# Mutations in a nanobody modelled against an ABM domain-containing protein

Target, an ABM domain-containing protein from Sphingobacteriaceae (possibly a single domain of it): MKTVKVTYTVQPSFVEQNKVNVATFINDLKKLNNPNLRYGAFLKEDGKTFVHISSFKNEDVQKVLFELPSFIEFQKQRDNSGLELEPQIETLDHIATTAPTLD

Starting nanobody, numbered sequentially along the chain: QVQLVESGGGSVQPGESLRLSCQASGRISDLNSVAWYRQAPGKQRELVARIFGSGVTKYGDSAWGRFTISRDNTRNTVYLQMTSLNVEDTAVYYCNGRKFVPGSLDEYDDYWGRGTQVTVSS

In silico complex, binder last:
């Protein structure tokens, strides 16, 4: 199992649109109902820095996310918006979770 | 594959203006952003200005108040209007295009032009 944390900062004027775009692809992930994929998106106190935390059983599961049209559209709009800070990507090893494991 | 071709470079005297042009072989609107970089002899390449698909712009310290980046999708061209040029602006100016790679963990393809020389001397 792999966990990925992505942190990025959008322009203040793009924050509300980014929230809409994130909600859209997460709703599509809910419809897929894949038990091997978990995804959460969060906003820092500055109101413009987003943190996405996702966990995947393996690379094949991660590919499901990358091929999702609404996720691709989210990435395109975010990257076109003029980011204040580009995405910072951290890969984390899983230790423990209270939810059922992805293994 | 996107090809970028710069033009508009040349020799000018201090205080004069130049407009650089960057034209893309494909649609410039397919790029997430387009930028101008410059490299003076013996120095590292530095950002001058970047324009995003949204129209948002960013400027490097060297451009402070003197340079303007703009995009014309009809002409498929990005411009750098340079005013109040000084000797320190002498460099090769490069057009850079950045295109998002679909289905990746935030990867981009970078495209570079061959550059156009700007020389400021009395």
């Amino acid at each position: 199992m792999k966990t990925v944390k992505v942190t990025y900062t959008v322009q203040p004027s793009f924050v509300e649109q980014n929230k809409v775009n994130v909600a859209t692809f997460i709703n599509d992930l809910k419809k897929l109902n894949n038990p091997n994929l978990r995804y959460g998106a969060f906003l820092k106190e500055d109101g413009k820095t987003f943190v996405h935390i996702s966990s995947f059983k393996n690379e094949d599961v991660q590919k499901v996310l990358f091929e999702l049209p609404s996720f691709i559209e989210f990435q395109k709009q975010r990257d076109n918006s003029g980011l204040e800070l580009e995405p910072q990507i951290e890969t984390l090893d899983h230790i423990a979770t209270t939810a059922p494991t992805l293994d | 594959q996107v090809q970028l071709v710069e033009s508009g470079g040349g020799s000018v005297q201090p205080g004069e203006s130049l407009r650089l042009s960057c034209q893309a072989s494909g649609r410039i609107s397919d790029l997430n952003s387009v930028a101008w970089y410059r490299q003076a002899p013996g120095k590292q390449r530095e950002l001058v200005a970047r324009i995003f698909g949204s129209g948002v712009t960013k400027y490097g310290d060297s451009a402070w108040g003197r340079f303007t980046i703009s995009r014309d999708n009809t002409r498929n061209t990005v411009y750098l209007q340079m005013t109040s040029l000084n000797v320190e602006d002498t460099a090769v100016y490069y057009c850079n295009g950045r295109k998002f790679v679909p289905g990746s963990l935030d990867e981009y393809d970078d495209y570079w032009g061959r550059g156009t020389q700007v020389t400021v001397s009395s």

All structures, and all gains, losses and neutral effects described here, were computed rather than measured.

## Asn32Leu, Leu105Val and Tyr108Met

The first candidate combined Asn32Leu in CDR1 with Leu105Val and Tyr108Met in CDR3, and predicted binding was reduced. Neither it nor the starting nanobody had a reliable placement on the target, so contacts could not explain the difference. The starting sequence remained the template, the best design so far and the basis for further mutations.

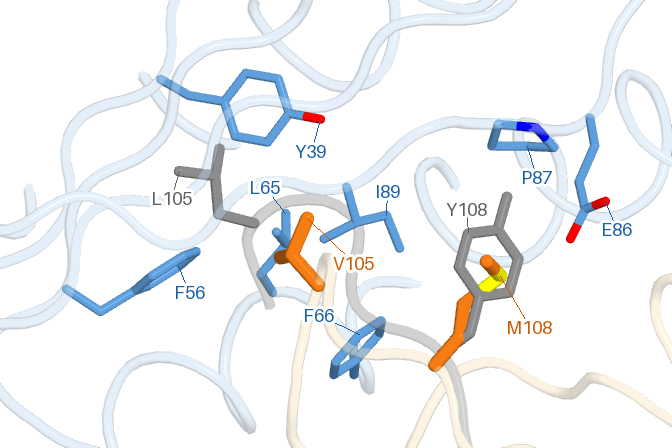
Leu105Val and Tyr108Met near target Phe56, Phe66 and Ile89, with the old binder overlaid on the new pose (old side chains gray, new ones orange, target residues blue). Throughout, dashed lines are the polar contacts of just the one model drawn; the text follows the consensus of the predictions, so the two can differ.

## Ser104Asp and Leu105Tyr

Ser104Asp and Leu105Tyr, neighbors in CDR3, greatly improved predicted binding. A defined complex emerged in which Tyr105 lay against the target's strand residues Val4, Val6 and Ile89 and its helical Phe66. The tyrosine also hydrogen-bonded to target Gln62 and, through its backbone, to Arg78. Asp104 made a backbone hydrogen bond to target Gln75. An aromatic ring in this hydrophobic pocket was a plausible anchor, although the mutations were not separated. This candidate became the template.

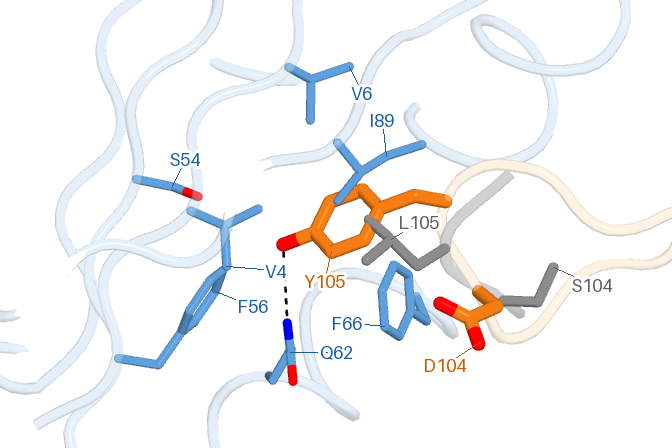
Ser104Asp and Leu105Tyr with target Val4, Val6, Gln62, Phe66 and Ile89.

## Phe52Tyr and Gly53Ala

In CDR2, the predicted effect of Phe52Tyr with Gly53Ala was positive. Tyr52 rested on target Gly82, as the phenylalanine had. Ala53 packed against target Asn80, replacing the glycine's backbone hydrogen bond to that residue, while binder Tyr105 lost its bond to target Arg78. The added methyl group may have improved the fit or stiffened the loop, but the new hydroxyl could also have contributed. Both mutations were kept.

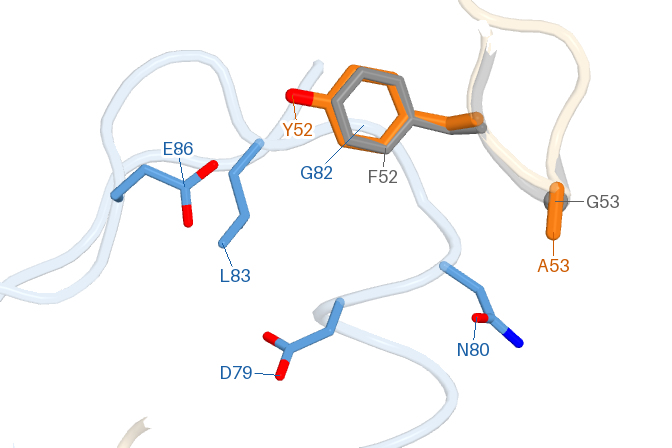
Phe52Tyr and Gly53Ala beside target Asn80, Gly82 and Leu83.

## Val56Ile, Pro102Arg and Asp104Glu

Val56Ile in CDR2, together with Pro102Arg and Asp104Glu in CDR3, was expected to reduce affinity sharply. Ile56 retained target Gly82 but lost the valine's contact with Gln11. Arg102 still touched target Ile72, and Glu104 preserved the backbone bond to Gln75. Elsewhere, binder Phe100 left target Lys76 and binder Asp106 gained target Pro87. These shifts suggested a reseated CDR3, perhaps because the rigid proline was gone. The template was retained.

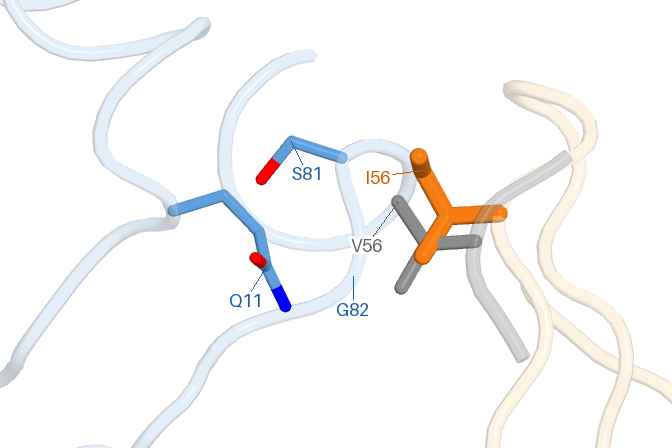
Val56Ile near target Gln11, Ser81 and Gly82.

## Pro102Val and Asp104Tyr

Predicted binding fell with Pro102Val and Asp104Tyr, and the pair was dropped. Both positions kept their contacts, with target Ile72 and Gln75 respectively. Binder Tyr105 even recovered its backbone bond to target Arg78, and binder Asp106 packed against target Pro87. The contacts therefore did not explain the decline; losing proline's restraint on the backbone was one possibility.

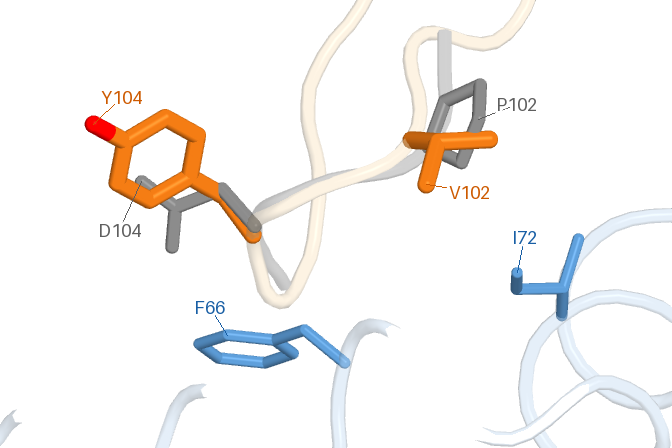
Pro102Val and Asp104Tyr beside target Phe66 and Ile72.

## Ser54Thr

The single CDR2 mutation Ser54Thr had a negative predicted effect. Ser54 had formed a backbone-to-backbone hydrogen bond with target Asn80, along with side-chain bonds to the backbone of Asn80 and Ser81. Threonine packed against both residues but kept only the side-chain bond to Asn80. Its extra methyl group probably disturbed the close approach these bonds required. Serine stayed in the template.

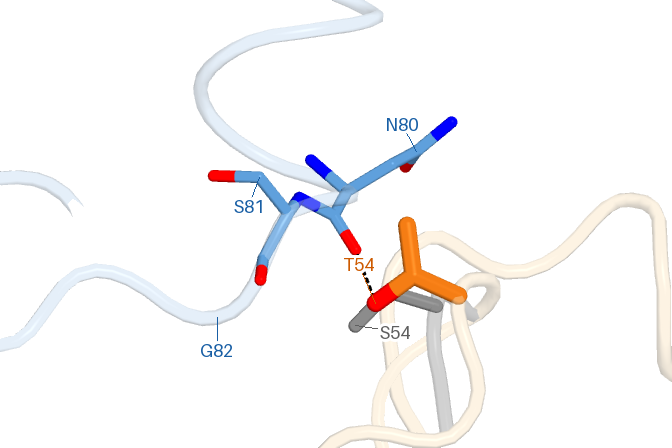
Ser54Thr next to target Asn80, Ser81 and Gly82.

## Glu107Arg

Glu107Arg, a charge reversal in CDR3, was expected to enhance affinity. Neither side chain touched the target consistently, so direct contacts offered no explanation. A positive charge may have better suited the target's acidic Asp79, Glu84 and Glu86 from a distance, or altered the loop's preferred shape. Arg107 was carried forward.

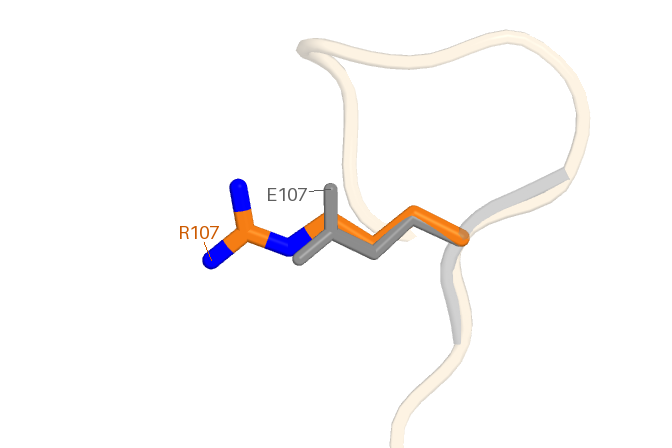
Glu107Arg, with no target residue close enough to be drawn.

## Tyr108His

With Tyr108His, predicted binding was essentially unchanged. Tyr108 had packed against and hydrogen-bonded to target Asp79, whereas histidine made no lasting contact. Binder Asn32 now packed against Asp79, and binder Tyr105 gained a backbone bond to target Gln75, although binder Asp106 came close to the like charge of Asp79. These adjustments may have balanced out. The template kept its tyrosine.

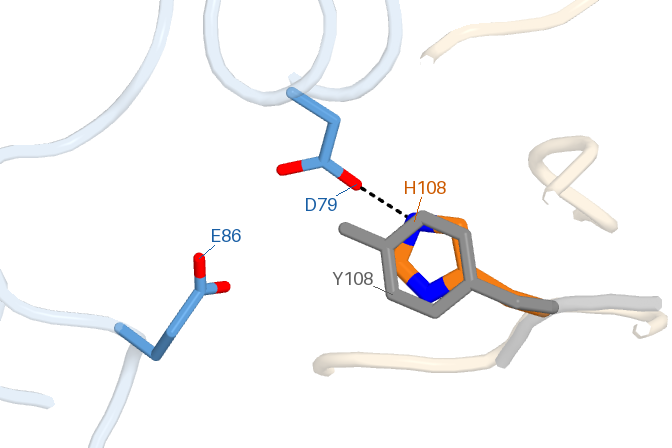
Tyr108His near target Asp79 and Glu86.

## Asp104Lys and Tyr108Phe

Pairing Asp104Lys with Tyr108Phe reduced predicted binding. Lys104 maintained the backbone bond to target Gln75, and binder Asp106 gained packing on target Pro87. Phe108 still lay against target Asp79 but had no hydroxyl to bond with it. Since histidine had given up that bond at no net cost, the lysine, or an uncompensated nonpolar ring beside a carboxylate, may have been responsible. Neither mutation was adopted.

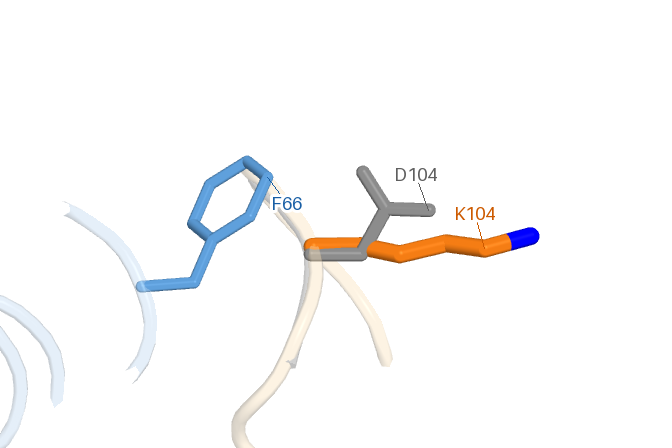
Asp104Lys beside target Phe66.

## Tyr105Arg and Asp106Ile

The predicted effect of Tyr105Arg and Asp106Ile was strongly negative. The candidate no longer had a well-defined position on the target. Asp106 had only grazed target Pro87 and Ile89, whereas Tyr105 had occupied the hydrophobic pocket. Placing a charged arginine among those nonpolar side chains was the likelier cause, though it was not tested alone. The template stood.

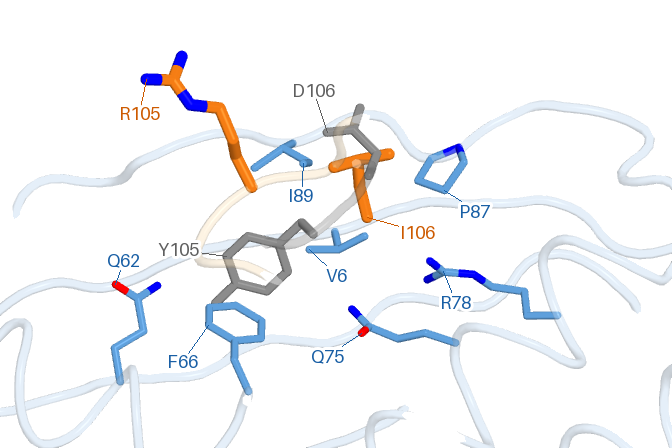
Tyr105Arg and Asp106Ile with target Val6, Gln62, Phe66, Pro87 and Ile89.

## Tyr105Phe

Tyr105Phe left predicted binding about the same. Phenylalanine lost the hydrogen bond to target Gln62 but kept the tyrosine's packing partners, added Phe56, Leu65 and Phe71, and made a backbone bond to Arg78. Binder Asp106 packed against target Pro87 while approaching the like-charged Asp79. Broader hydrophobic contact apparently offset the missing hydroxyl, suggesting that the ring was what mattered most. Tyr105 remained in the template.

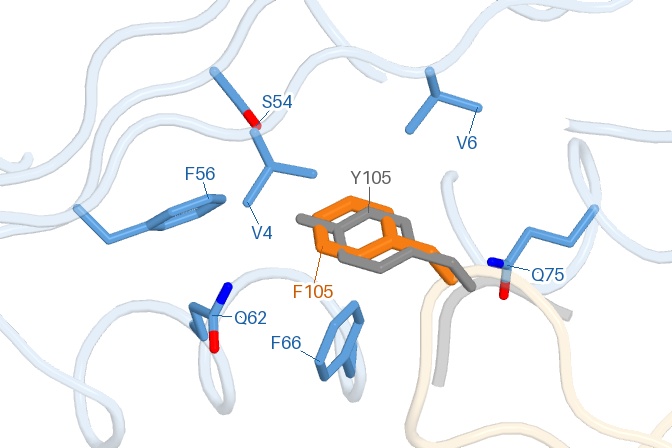
Tyr105Phe among target Val4, Val6, Phe56, Gln62 and Phe66.

## Asn32Gln, Pro102Val and Tyr108Arg

A candidate carrying Asn32Gln, Pro102Val and Tyr108Arg was expected to reduce affinity. Gln32 kept the hydrogen bond to target Asn80 and added packing on Asp79, while Val102 stayed on Ile72. Arg108 lost the tyrosine's hold on target Asp79 and merely brushed Glu86, forming no salt bridge. Binder Val56 lost target Gln11, and binder Asp106 again moved toward target Pro87 and Asp79. No single cause could be assigned, and the candidate was set aside.

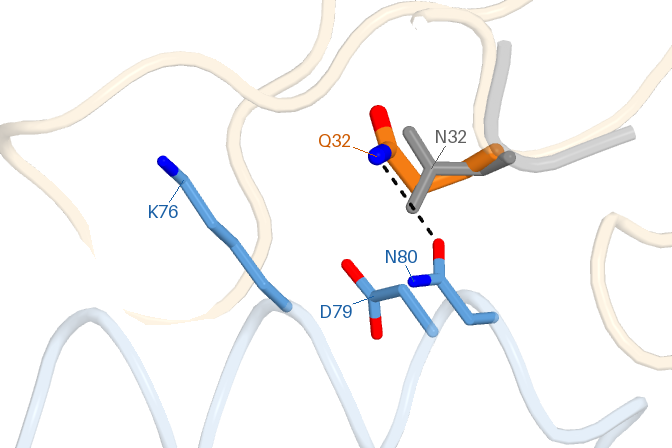
Asn32Gln near target Lys76, Asp79 and Asn80.

## Ser54Gly, Phe100Gln and Gly103Ala

Predicted binding dropped steeply with Ser54Gly, Phe100Gln and Gly103Ala. No dependable complex was obtained. Glycine removed the hydroxyl that had engaged the target backbone at Asn80 and Ser81. Glutamine replaced a ring that had spanned Ile72, Gln75 and Lys76 on the target helix. Gly103 had made only marginal contact with target Phe66, but its flexibility may have helped CDR3 turn. Any of these changes could have contributed, and none was kept.

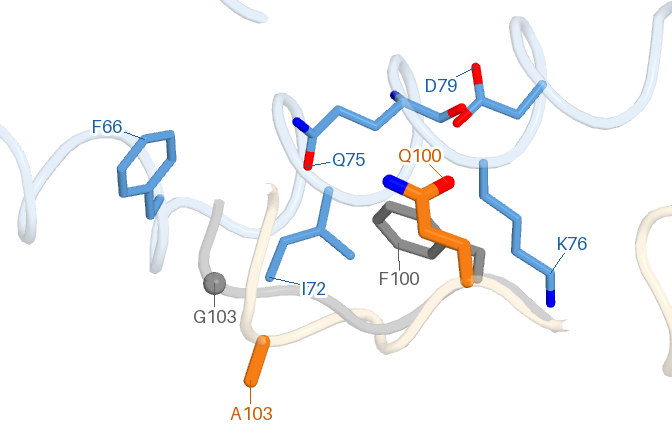
Phe100Gln and Gly103Ala, overlaid on the earlier design's pose, near target Phe66, Ile72, Gln75 and Lys76.

## Arg98Lys and Phe100Ile

Arg98Lys and Phe100Ile, both in CDR3, had a large negative predicted effect. Arg98 had formed a salt bridge with target Glu86, which lysine scarcely reached. Ile100 retained target Gln75 but lost Ile72 and Lys76, and new packing between binder Asn32 and target Asp79 did not make up the loss. Preserving charge and hydrophobicity was apparently insufficient without arginine's reach or phenylalanine's broad face. The template was left as it was.

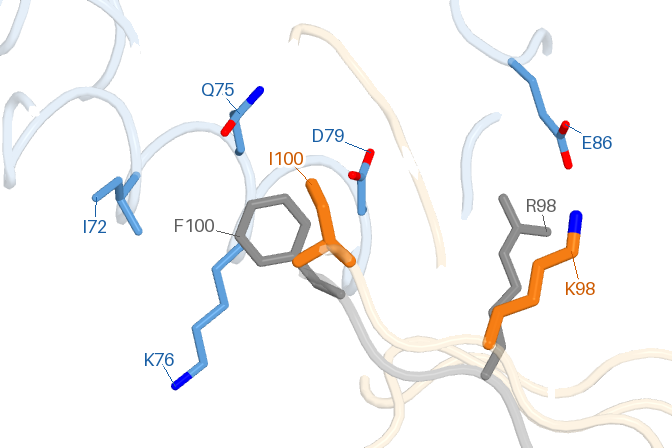
Arg98Lys and Phe100Ile with target Ile72, Gln75, Lys76 and Glu86.

## Asn32Asp, Lys58Gly and Tyr108Ile

Combining Asn32Asp, Lys58Gly and Tyr108Ile greatly reduced predicted binding. The nanobody's placement became uncertain. In the template, Asn32 had hydrogen-bonded to target Asn80, CDR2's Lys58 to the backbone of Leu83, and Tyr108 to Asp79. The mutations removed side-chain hydrogen-bond donors and made the binder more negative near an acidic surface, either of which could have hurt. They were discarded.

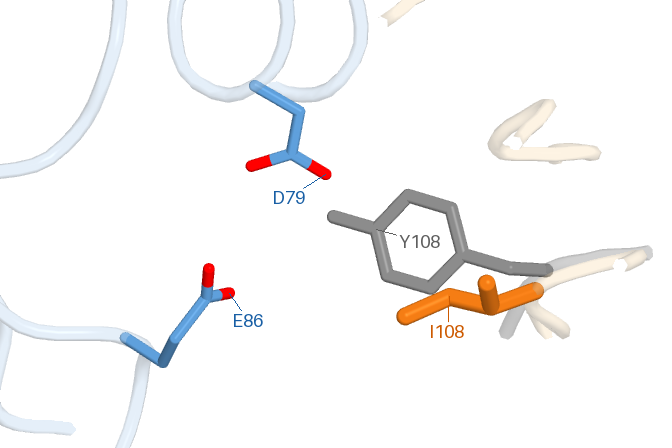
Tyr108Ile, overlaid on the earlier design's pose, near target Asp79 and Glu86.

## Arg98Ile and Tyr108Trp

Arg98Ile with Tyr108Trp was expected to weaken affinity severely. This candidate also lacked a reliable binding mode. Isoleucine could not reproduce the salt bridge to target Glu86, and tryptophan may have been too bulky beside target Asp79. Both replacements of Arg98 had now accompanied large losses, though neither was made alone. The template did not change.

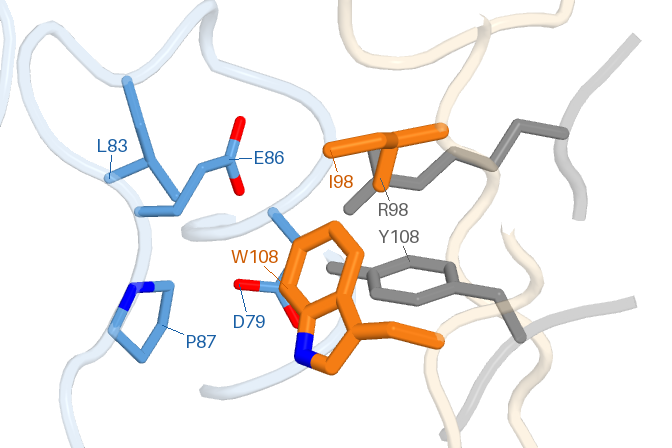
Arg98Ile and Tyr108Trp near target Asp79, Leu83 and Glu86.

## Asn32Tyr, Asp104Tyr and Asp106Ser

With Asn32Tyr, Asp104Tyr and Asp106Ser, predicted binding was improved. Tyr32 exchanged a hydrogen bond to target Asn80 for packing against Asp79 and Asn80. Tyr104 kept the backbone bond to target Gln75 and added contact with Phe66. Ser106 settled against target Pro87, and binder Tyr105 gained a backbone bond to target Gln75. Added aromatic packing and the removal of negative charge were both plausible benefits. Asp104Tyr had earlier accompanied a decline alongside Pro102Val, so its value may have depended on context. This candidate became the template.

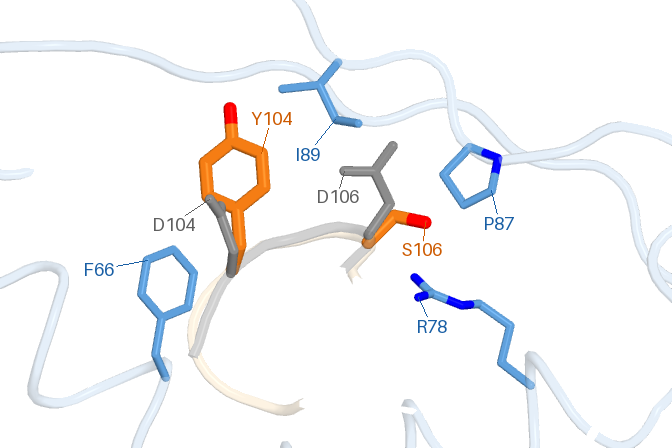
Asp104Tyr and Asp106Ser with target Phe66, Arg78, Pro87 and Ile89.

## Ser54Ala and Gly103Ile

Ser54Ala and Gly103Ile reduced predicted binding by a wide margin. The complex was no longer well defined. Alanine lacked the hydroxyl that bonded to the target backbone at Asn80 and Ser81, while a branched isoleucine may have strained CDR3 or crowded target Phe66. Their separate contributions were unresolved, and both were dropped.

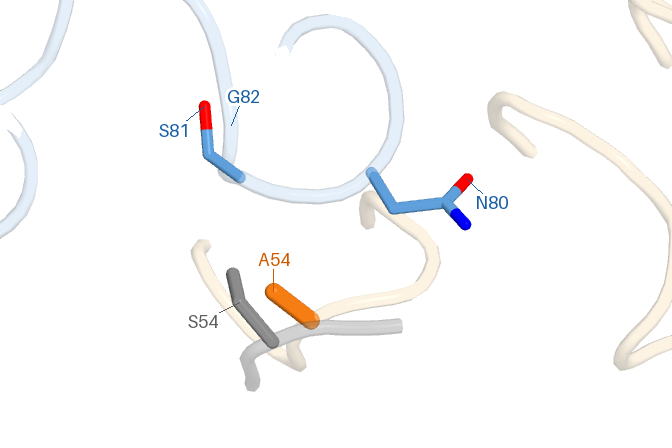
Ser54Ala beside target Asn80, Ser81 and Gly82.

## The final design

The best design overall carried Asn32Tyr, Phe52Tyr, Gly53Ala, Ser104Tyr (by way of aspartate), Leu105Tyr, Asp106Ser and Glu107Arg. It had a well-defined modelled interface and far better predicted binding than the starting nanobody.

Final sequence: QVQLVESGGGSVQPGESLRLSCQASGRISDLYSVAWYRQAPGKQRELVARIYASGVTKYGDSAWGRFTISRDNTRNTVYLQMTSLNVEDTAVYYCNGRKFVPGYYSRYDDYWGRGTQVTVSS

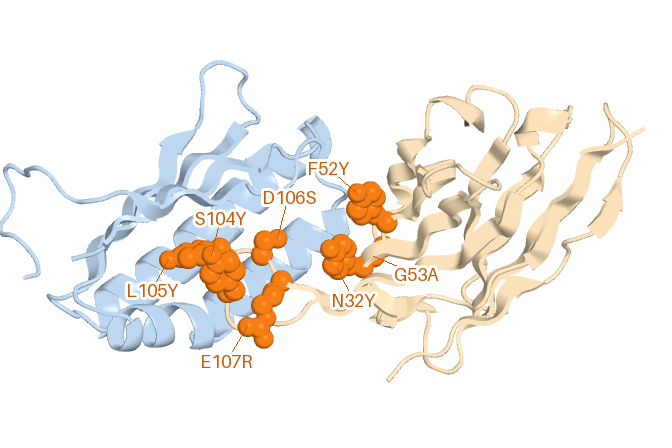
The final complex, with the target pale blue, the binder pale orange and side chains that differ from the start as orange spheres.

## What the predictions favored against this target

The predictions favored an aromatic anchor at binder position 105, in the pocket formed by target Val4, Val6, Phe66 and Ile89; tyrosine and phenylalanine served about equally. Around it, the preferred CDR3 placed Phe100 and Pro102 along the target helix at Ile72, Tyr104 on Phe66 and a small, neutral Ser106 on Pro87, with glycine retained at 103.

The other main site was the target's helix end and loop, from Asp79 to Leu83. Here the predictions favored serine at binder position 54 for bonding to the target backbone. The best design supported it with packing from Tyr32, Tyr52, Ala53 and Val56 and a hydrogen bond from Lys58.

Arginine was preferred to glutamate at binder position 107 despite making no steady contact. Arg98 also appeared worth keeping, although its salt bridge was not among the final design's contacts. Position 108 tolerated histidine as well as tyrosine.

The predictions argued against a charge in the hydrophobic pocket, branching or loss of the hydroxyl at 54, nonaromatic residues at 100, and replacing Pro102 or Gly103. Of these cautions, only the one against threonine at 54 rested on an isolated mutation; the others were inferred from combinations.